Edits to a nanobody modelled against a phenol acid carboxylase

Target, a eukaryotic phenol acid carboxylase: MLWPRNDESVKTAFAKDIENLHLIYDYDAENPTTGEPEKWRYEMWFRSADRIVYAIHGGPMAGRLNYQTADYQCIRPGELWQCNWLEETGTTCSLVYDIKNRKITTMLNFSKGHWEYPEKAHGNKRNEEDFKRWKELAKIGIQTDRKILNDQAKILEAFHGAGELHDIDLNASTL

Starting nanobody: QVQLQESGGGLVQAGGSLRLSCAASGNTKSIYYIGWYRQAPGKEREFVAAIARDGSTNYADSVKGRFTISRDNAKNTVYLQMNSLKPEDTAVYYCASGARLYWGQGTQVTVSS

Backbone model:
Amino acid sequence: MLWPRNDESVKTAFAKDIENLHLIYDYDAENPTTGEPEKWRYEMWFRSADRIVYAIHGGPMAGRLNYQTADYQCIRPGELWQCNWLEETGTTCSLVYDIKNRKITTMLNFSKGHWEYPEKAHGNKRNEEDFKRWKELAKIGIQTDRKILNDQAKILEAFHGAGELHDIDLNASTL
Amino acid sequence: QVQLQESGGGLVQAGGSLRLSCAASGNTKSIYYIGWYRQAPGKEREFVAAIARDGSTNYADSVKGRFTISRDNAKNTVYLQMNSLKPEDTAVYYCASGARLYWGQGTQVTVSS
Repeated sequence: MLWPRNDESVKTAFAKDIENLHLIYDYDAENPTTGEPEKWRYEMWFRSADRIVYAIHGGPMAGRLNYQTADYQCIRPGELWQCNWLEETGTTCSLVYDIKNRKITTMLNFSKGHWEYPEKAHGNKRNEEDFKRWKELAKIGIQTDRKILNDQAKILEAFHGAGELHDIDLNASTL
Repeated sequence: QVQLQESGGGLVQAGGSLRLSCAASGNTKSIYYIGWYRQAPGKEREFVAAIARDGSTNYADSVKGRFTISRDNAKNTVYLQMNSLKPEDTAVYYCASGARLYWGQGTQVTVSS
């Protein structure tokens, strides 16, 4: 869903800035075992006005291929967009895409289950057993047992289309 | 962390065949797709072929019909069968994963006329 709602200029900006755009980006991080610098690579495909598709390749969450219902907020056309979504694990995410500076700024509010058992959140939502297991992570702990991470990433590549990701059924359940 | 190791390169006559292997180790459950890239001297690294865990494949136009990519998930290994080789296929061949986060060290393929 596009925000502000019912604004034709936002629809035009979305088509130009966001729609069908695919980003490859790195968080600069440290190996949790060795302490050595390493890159946590993510990719995000802004598939439609209400869907995102993403894959995680590095870091503790690596191996997660997902799609979600998402909302897009136009902060400044051609410059700054915010994308927000809820995940089946109970995790809430907010992502700011800075077009001009080629940066991603992210707030991740992990549920306890997702943060403490990331190996159980691996896989692909298209696999029903994976999707079922992921939903069980949302049931662990109480609502204040959350882990909030804030980070920034550098955008390495930007292009249109699925790339090497599989397209999704736009009507499939996301939660 | 994922480590990739290529093997199977060598010298071959034009029209011949080679089979390259890319063995993955480490956190292999995080690997969804593996691709092959190649770099000839003085040229940029270019895409050759990729295969996803579900078996779907993608090929560069320059190799379609001559190269076949395949995957053995039990061995965490991807293969590139290269047939009808031409001198212009001469390059160092690299496998990559994680949207090109992880690279192997490369294997030399030399095709003599």

The site comprised strand residues of the target, including Ile24, Arg41, Glu43, Leu65 and Glu157, and loop residues such as His57, Ala62, Glu164 and His166. In the starting complex, the binder's CDR3 lay against Ile24, Arg41, His57 and Glu157. CDR1 contacted Glu43, His57, Ala62, Leu65 and Glu164, and CDR2 reached His166.

No binding was measured, and every structure and effect described here was predicted. Residues are numbered sequentially along each chain, without an antibody numbering scheme. Each mutant was compared with the parent, meaning the best design up to that point.

Mutant 1. G98N replaced a CDR3 glycine that only grazed the target's Arg41 and His57. The edit was expected to improve binding. Asn98 packed against His57 and hydrogen-bonded to its backbone. Elsewhere, the binder's Tyr32 gained packing and a hydrogen bond at target Gly63, while its Tyr33 lost contact with His57. The amide probably supplied an anchor that glycine, lacking a side chain, could not. This mutant became the parent.

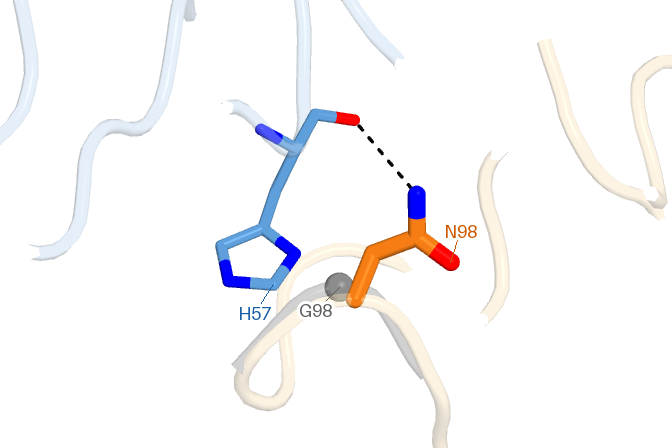
G98N beside target His57, with the old residue in gray, the new side chain in orange and the target in blue. Each close-up shows one of several predicted models, with close polar atoms joined by dashes; the text follows the consensus of the predictions, so the two can differ.

Mutant 2. R100Y changed a CDR3 arginine that formed a salt bridge with target Glu157 and a backbone hydrogen bond to target Arg41. Grafting it onto the parent greatly loosened the predicted grip on the target. No reliable bound arrangement emerged, so new contacts could not be assigned. Loss of the positive charge facing Glu157 was a likely cause.

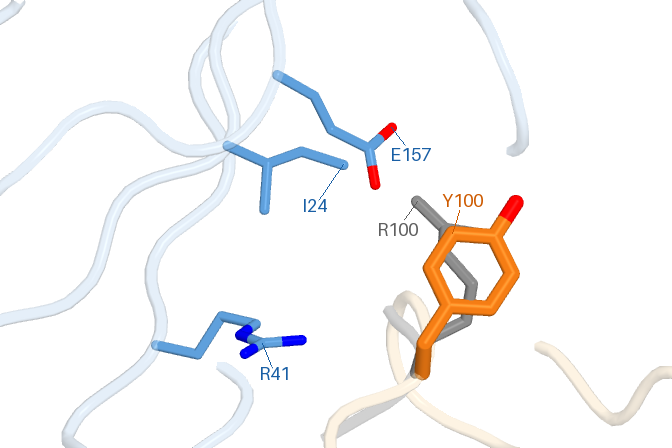
R100Y laid onto the parent's pose, with target Ile24, Arg41 and Glu157.

Mutant 3. R100G removed the side chain of the same arginine, the partner of target Glu157. The variant was predicted to lose much of its affinity. Its placement on the target was again uncertain. Since both a large ring and glycine fared badly, the missing charge was a simpler explanation than size, although glycine may also have made the loop more flexible.

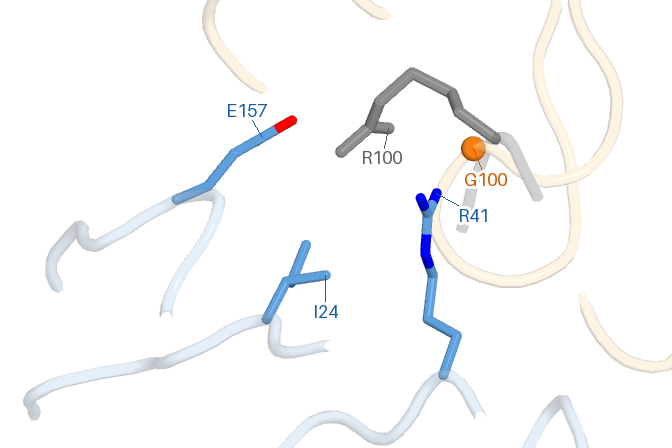
R100G with target Ile24, Arg41 and Glu157.

Mutant 4. L101P altered the next CDR3 residue, a leucine that packed against target Arg41. With this edit, modelled recognition of the target deteriorated sharply. No dependable pose was obtained. Proline restricts the backbone and lacks an amide hydrogen, so it may have distorted the adjoining stretch, where binder residues 99 and 100 bonded to Arg41 through their main chain.

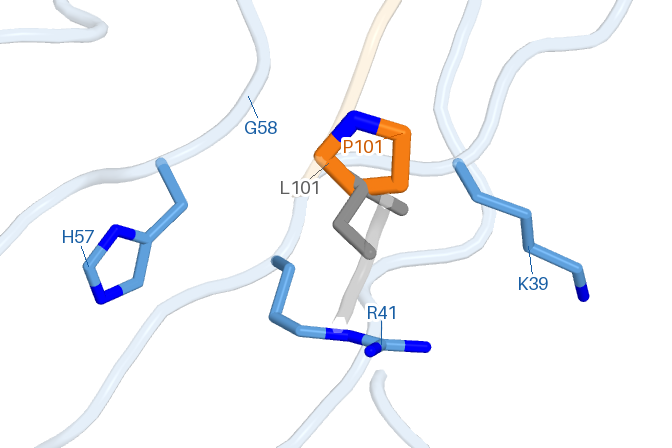
L101P with target Lys39, Arg41, His57 and Gly58.

Mutant 5. A99E placed an acid in CDR3, where alanine had rested on the target's Ile24 and His57 and made a backbone hydrogen bond to Arg41. The computed outcome for engagement of the target was a large loss. The binding geometry was left unresolved. A carboxylate was probably costly to bury beside nonpolar Ile24, and the target's nearby Glu43 may have repelled it.

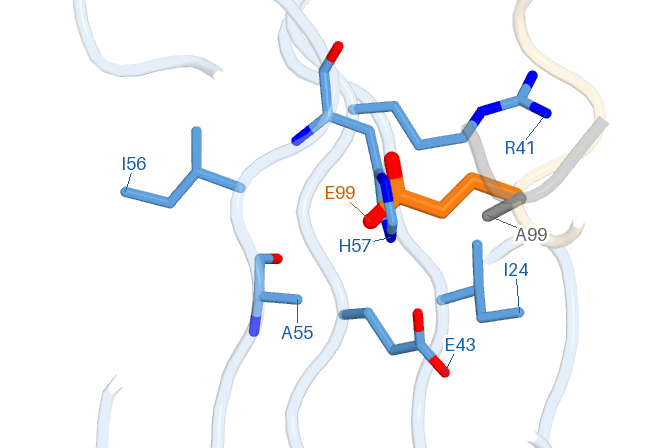
A99E laid onto the parent's pose, with target Ile24, Arg41, Glu43 and His57 among the residues drawn.

Mutant 6. N98D exchanged amide for carboxylate at the CDR3 residue that packed on target His57 and bonded to its backbone. Applied to the parent, it yielded a far looser binder in the prediction. No trustworthy complex was found. Aspartate is nearly the same shape as asparagine, but it is charged and its side chain cannot donate a hydrogen bond. This suggested that Asn98 acted as a donor to the His57 carbonyl.

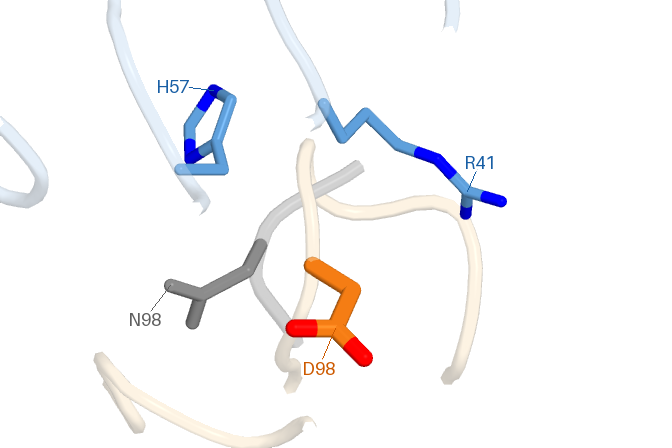
N98D with target Arg41 and His57.

Mutant 7. L101H put an imidazole in place of the CDR3 leucine lying against target Arg41. The edit was expected to weaken binding. His101 still packed on Arg41, but other contacts changed. The binder's Tyr32 traded its hydrogen bond to Gly63 for contacts with Gly123 and Asn124, and Tyr33 regained His57. Binder Ser30 left Ala62, and Asp54 lost a hydrogen bond to His166. These mixed changes gave no clear cause, though leucine may have suited the aliphatic stem of Arg41 better than a polar ring did.

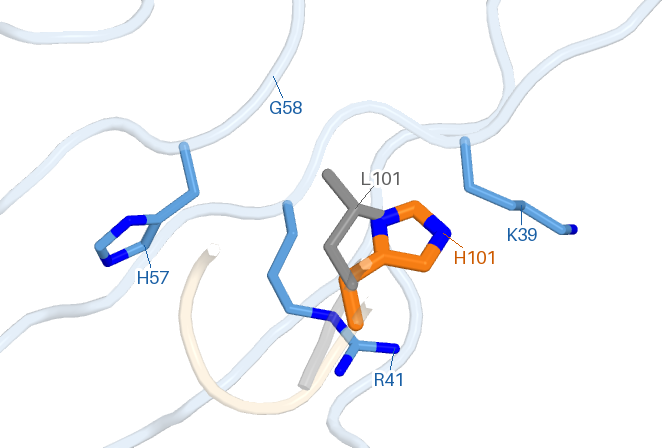
L101H with target Lys39, Arg41, His57 and Gly58.

Mutant 8. A99H enlarged the CDR3 alanine that contacted the target's Ile24, His57 and Arg41. Introducing it loosened the parent's modelled grip. His99 kept those contacts and added a hydrogen bond to target Glu157, while binder Tyr32 stopped packing on Gly63. The extra bond evidently did not offset the cost, which may have come from fitting a bulky, polar ring beside Ile24.

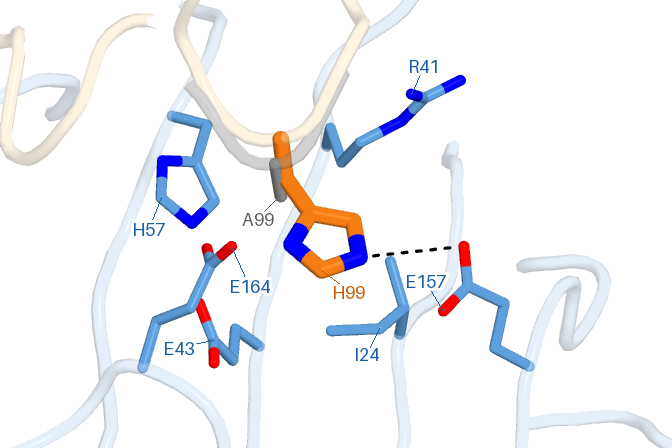
A99H with target Ile24, Arg41, His57 and Glu157 among the residues drawn.

Mutant 9. N98A shortened the CDR3 asparagine that bonded to the backbone of target His57. This variant was predicted to suffer a large drop in affinity. Ala98 still packed on His57, but the hydrogen bond was gone. Binder Tyr32 moved from Gly63 to Asn124 and Asp54 lost His166, while Tyr33 gained Leu165 and framework Tyr37 bonded to Glu164. Together with the glycine and aspartate results, this pointed to the amide's hydrogen bond as the main contribution at position 98.

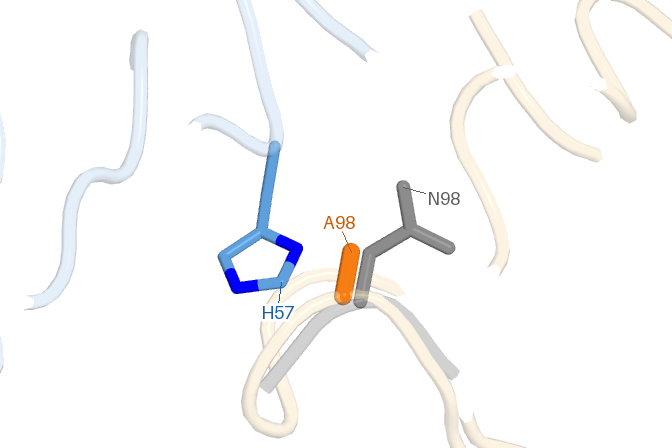
N98A beside target His57.

Mutant 10. Y102H changed a tyrosine at the end of CDR3 that made only marginal contact with target His57. Once it was made, predicted recognition deteriorated severely. His102 had no persistent target contact, and the binder shifted. Its Tyr33 picked up Leu65 and Leu165, and Asn58 bonded to the Gly163 backbone. However, the bonds from Asn98 to His57 and from Asp54 to His166 were lost, as was Ser30 packing on Ala62. Tyr102 may therefore have served mainly to hold CDR3 in position.

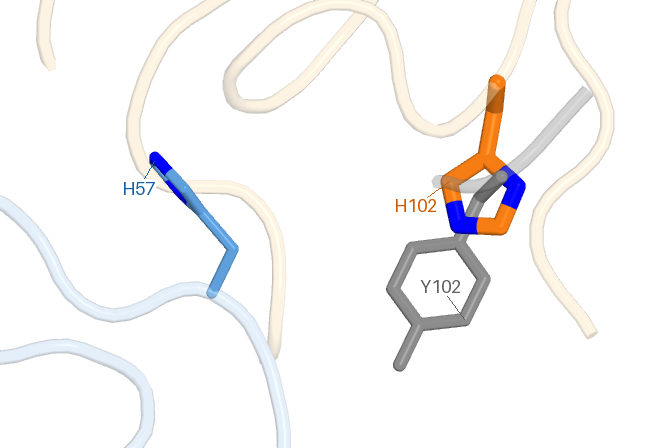
Y102H near target His57.

Mutant 11. S56Y introduced an aromatic ring in CDR2, where the parent's serine only brushed target His166. The computed effect on engagement was an improvement. Tyr56 packed on His166, while the binder's Asp54 gave up its bond to that residue. Binder Tyr32 left Gly63, packed on Gly123 and Asn124, and hydrogen-bonded to Asn124. A similar Tyr32 shift had accompanied L101H, so the broad ring against the histidine was the likelier source of the gain. This mutant, carrying G98N and S56Y, became the parent.

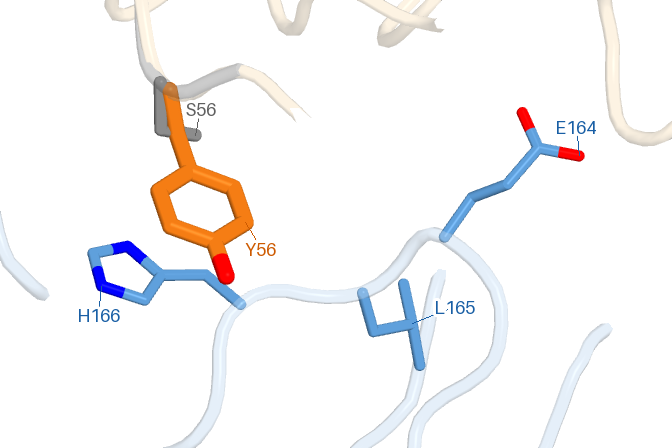
S56Y with target Glu164, Leu165 and His166, the earlier binder laid onto the new pose.

Mutant 12. K29L replaced a CDR1 lysine that lightly touched the target's Ala62, Gly63 and His122. It yielded a binder predicted to be much looser than the parent. Leu29 remained at the fringe of Gly63 and His122, and binder Asn58 lost a hydrogen bond to the Glu164 backbone. These small changes did not explain so large an effect. Lysine's charge or its influence on CDR1 shape may have mattered.

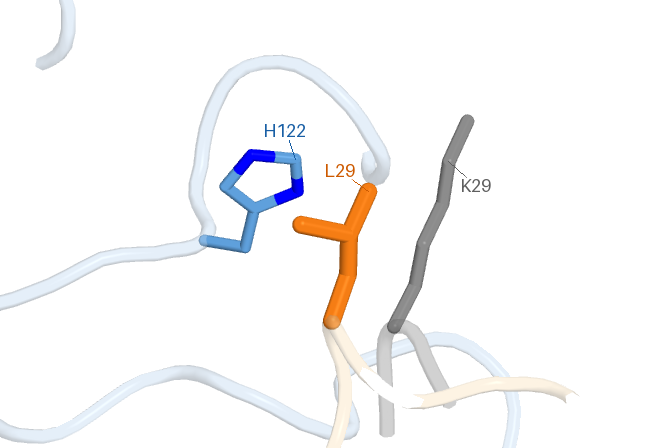
K29L near target His122.

Mutant 13. Y56Q substituted a flexible amide for the CDR2 ring resting on target His166. The edit was expected to weaken binding. Gln56 both packed on His166 and hydrogen-bonded to it. Binder Tyr32 returned from Gly123 and Asn124 to Gly63, and binder Gln1 bonded to target Glu38. Tyrosine had now outperformed both serine and glutamine, suggesting that an aromatic surface was worth more here than a hydrogen bond.

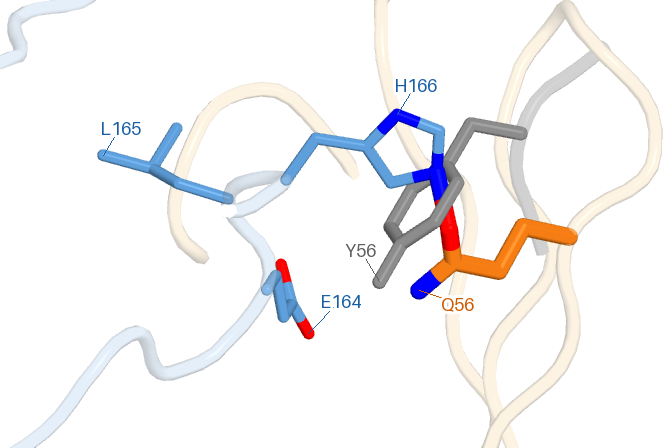
Y56Q with target Glu164, Leu165 and His166.

Mutant 14. A99S added a hydroxyl to the CDR3 alanine, which in this parent packed on the target's Ile24, Arg41 and His57. Grafting it onto the parent loosened the computed grip. Ser99 kept Arg41 and His57, including the backbone hydrogen bond, but lost Ile24. The binder's Phe47 and Arg100 both lost contact with Glu164, while Ser30 gained a main-chain bond to Gly63. As with glutamate and histidine, a polar group appeared to suit the Ile24 surface less well than a methyl.

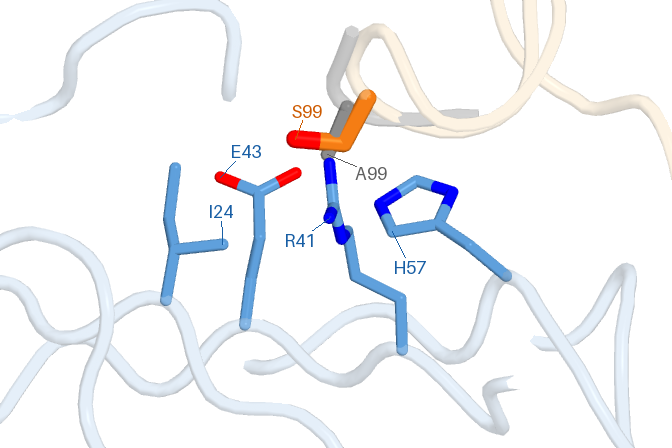
A99S with target Ile24, Arg41, Glu43 and His57.

Mutant 15. R53L changed a CDR2 arginine that skimmed the target's Gly63, His122 and Gly123. The variant was predicted to lose affinity. Leu53 made no lasting contact with the target. Binder Tyr32 lost Gly123 and Asn58 lost its bond to the Glu164 backbone, although Gln1 gained a bond to Glu38. The long arginine may have helped to seat neighbouring residues, but the contacts left the cause uncertain.

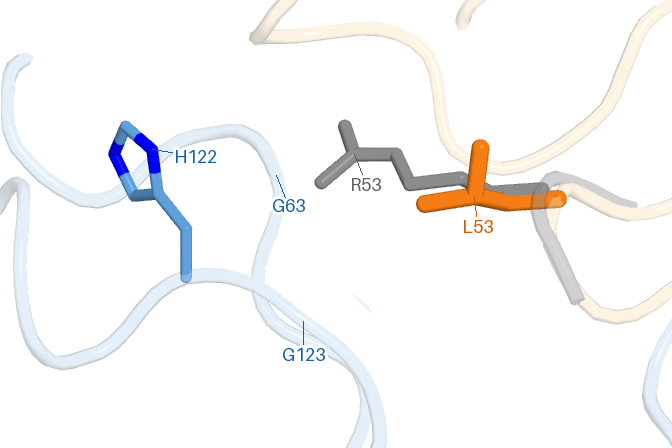
R53L with target Gly63, His122 and Gly123.

The best design was mutant 11, which carried G98N and S56Y and was predicted to bind far better than the starting nanobody, with a well-defined interface.

Final sequence: QVQLQESGGGLVQAGGSLRLSCAASGNTKSIYYIGWYRQAPGKEREFVAAIARDGYTNYADSVKGRFTISRDNAKNTVYLQMNSLKPEDTAVYYCASNARLYWGQGTQVTVSS

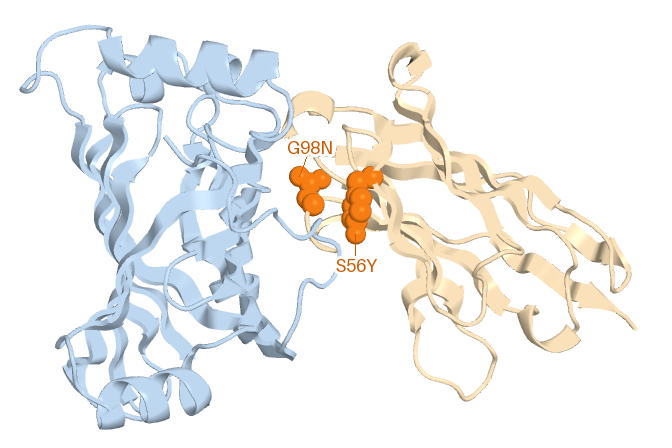
The final complex, with the target in pale blue, the binder in pale orange and the side chains that differ from the start as orange spheres.

Against this target, the predictions favored a closely specified CDR3. It needed a neutral amide at 98 for the target's His57 backbone, a small nonpolar residue at 99 against Ile24, and arginine at 100 to pair with Glu157 and Glu164. Leucine was preferred at 101, against Lys39 and Arg41, and an aromatic ring at CDR2 position 56, against His166.

Several untested binder residues completed the modelled interface. Tyr32 lay against Leu65, Gly123 and Asn124, Asp54 bonded to Asn124, and Tyr33 bonded to Glu43. Tyr33, Tyr37, Phe47, Ala50 and Asn58 surrounded target Glu164.

The predictions disfavored acids at 98 and 99, alanine at 98, polar or bulky groups at 99, removal of the charge at 100, and proline or histidine at 101. They also favored keeping the binder's Lys29, Arg53 and Tyr102 despite their slight contact with the target. An added hydrogen bond, as at His99 or Gln56, did not by itself make a better predicted binder.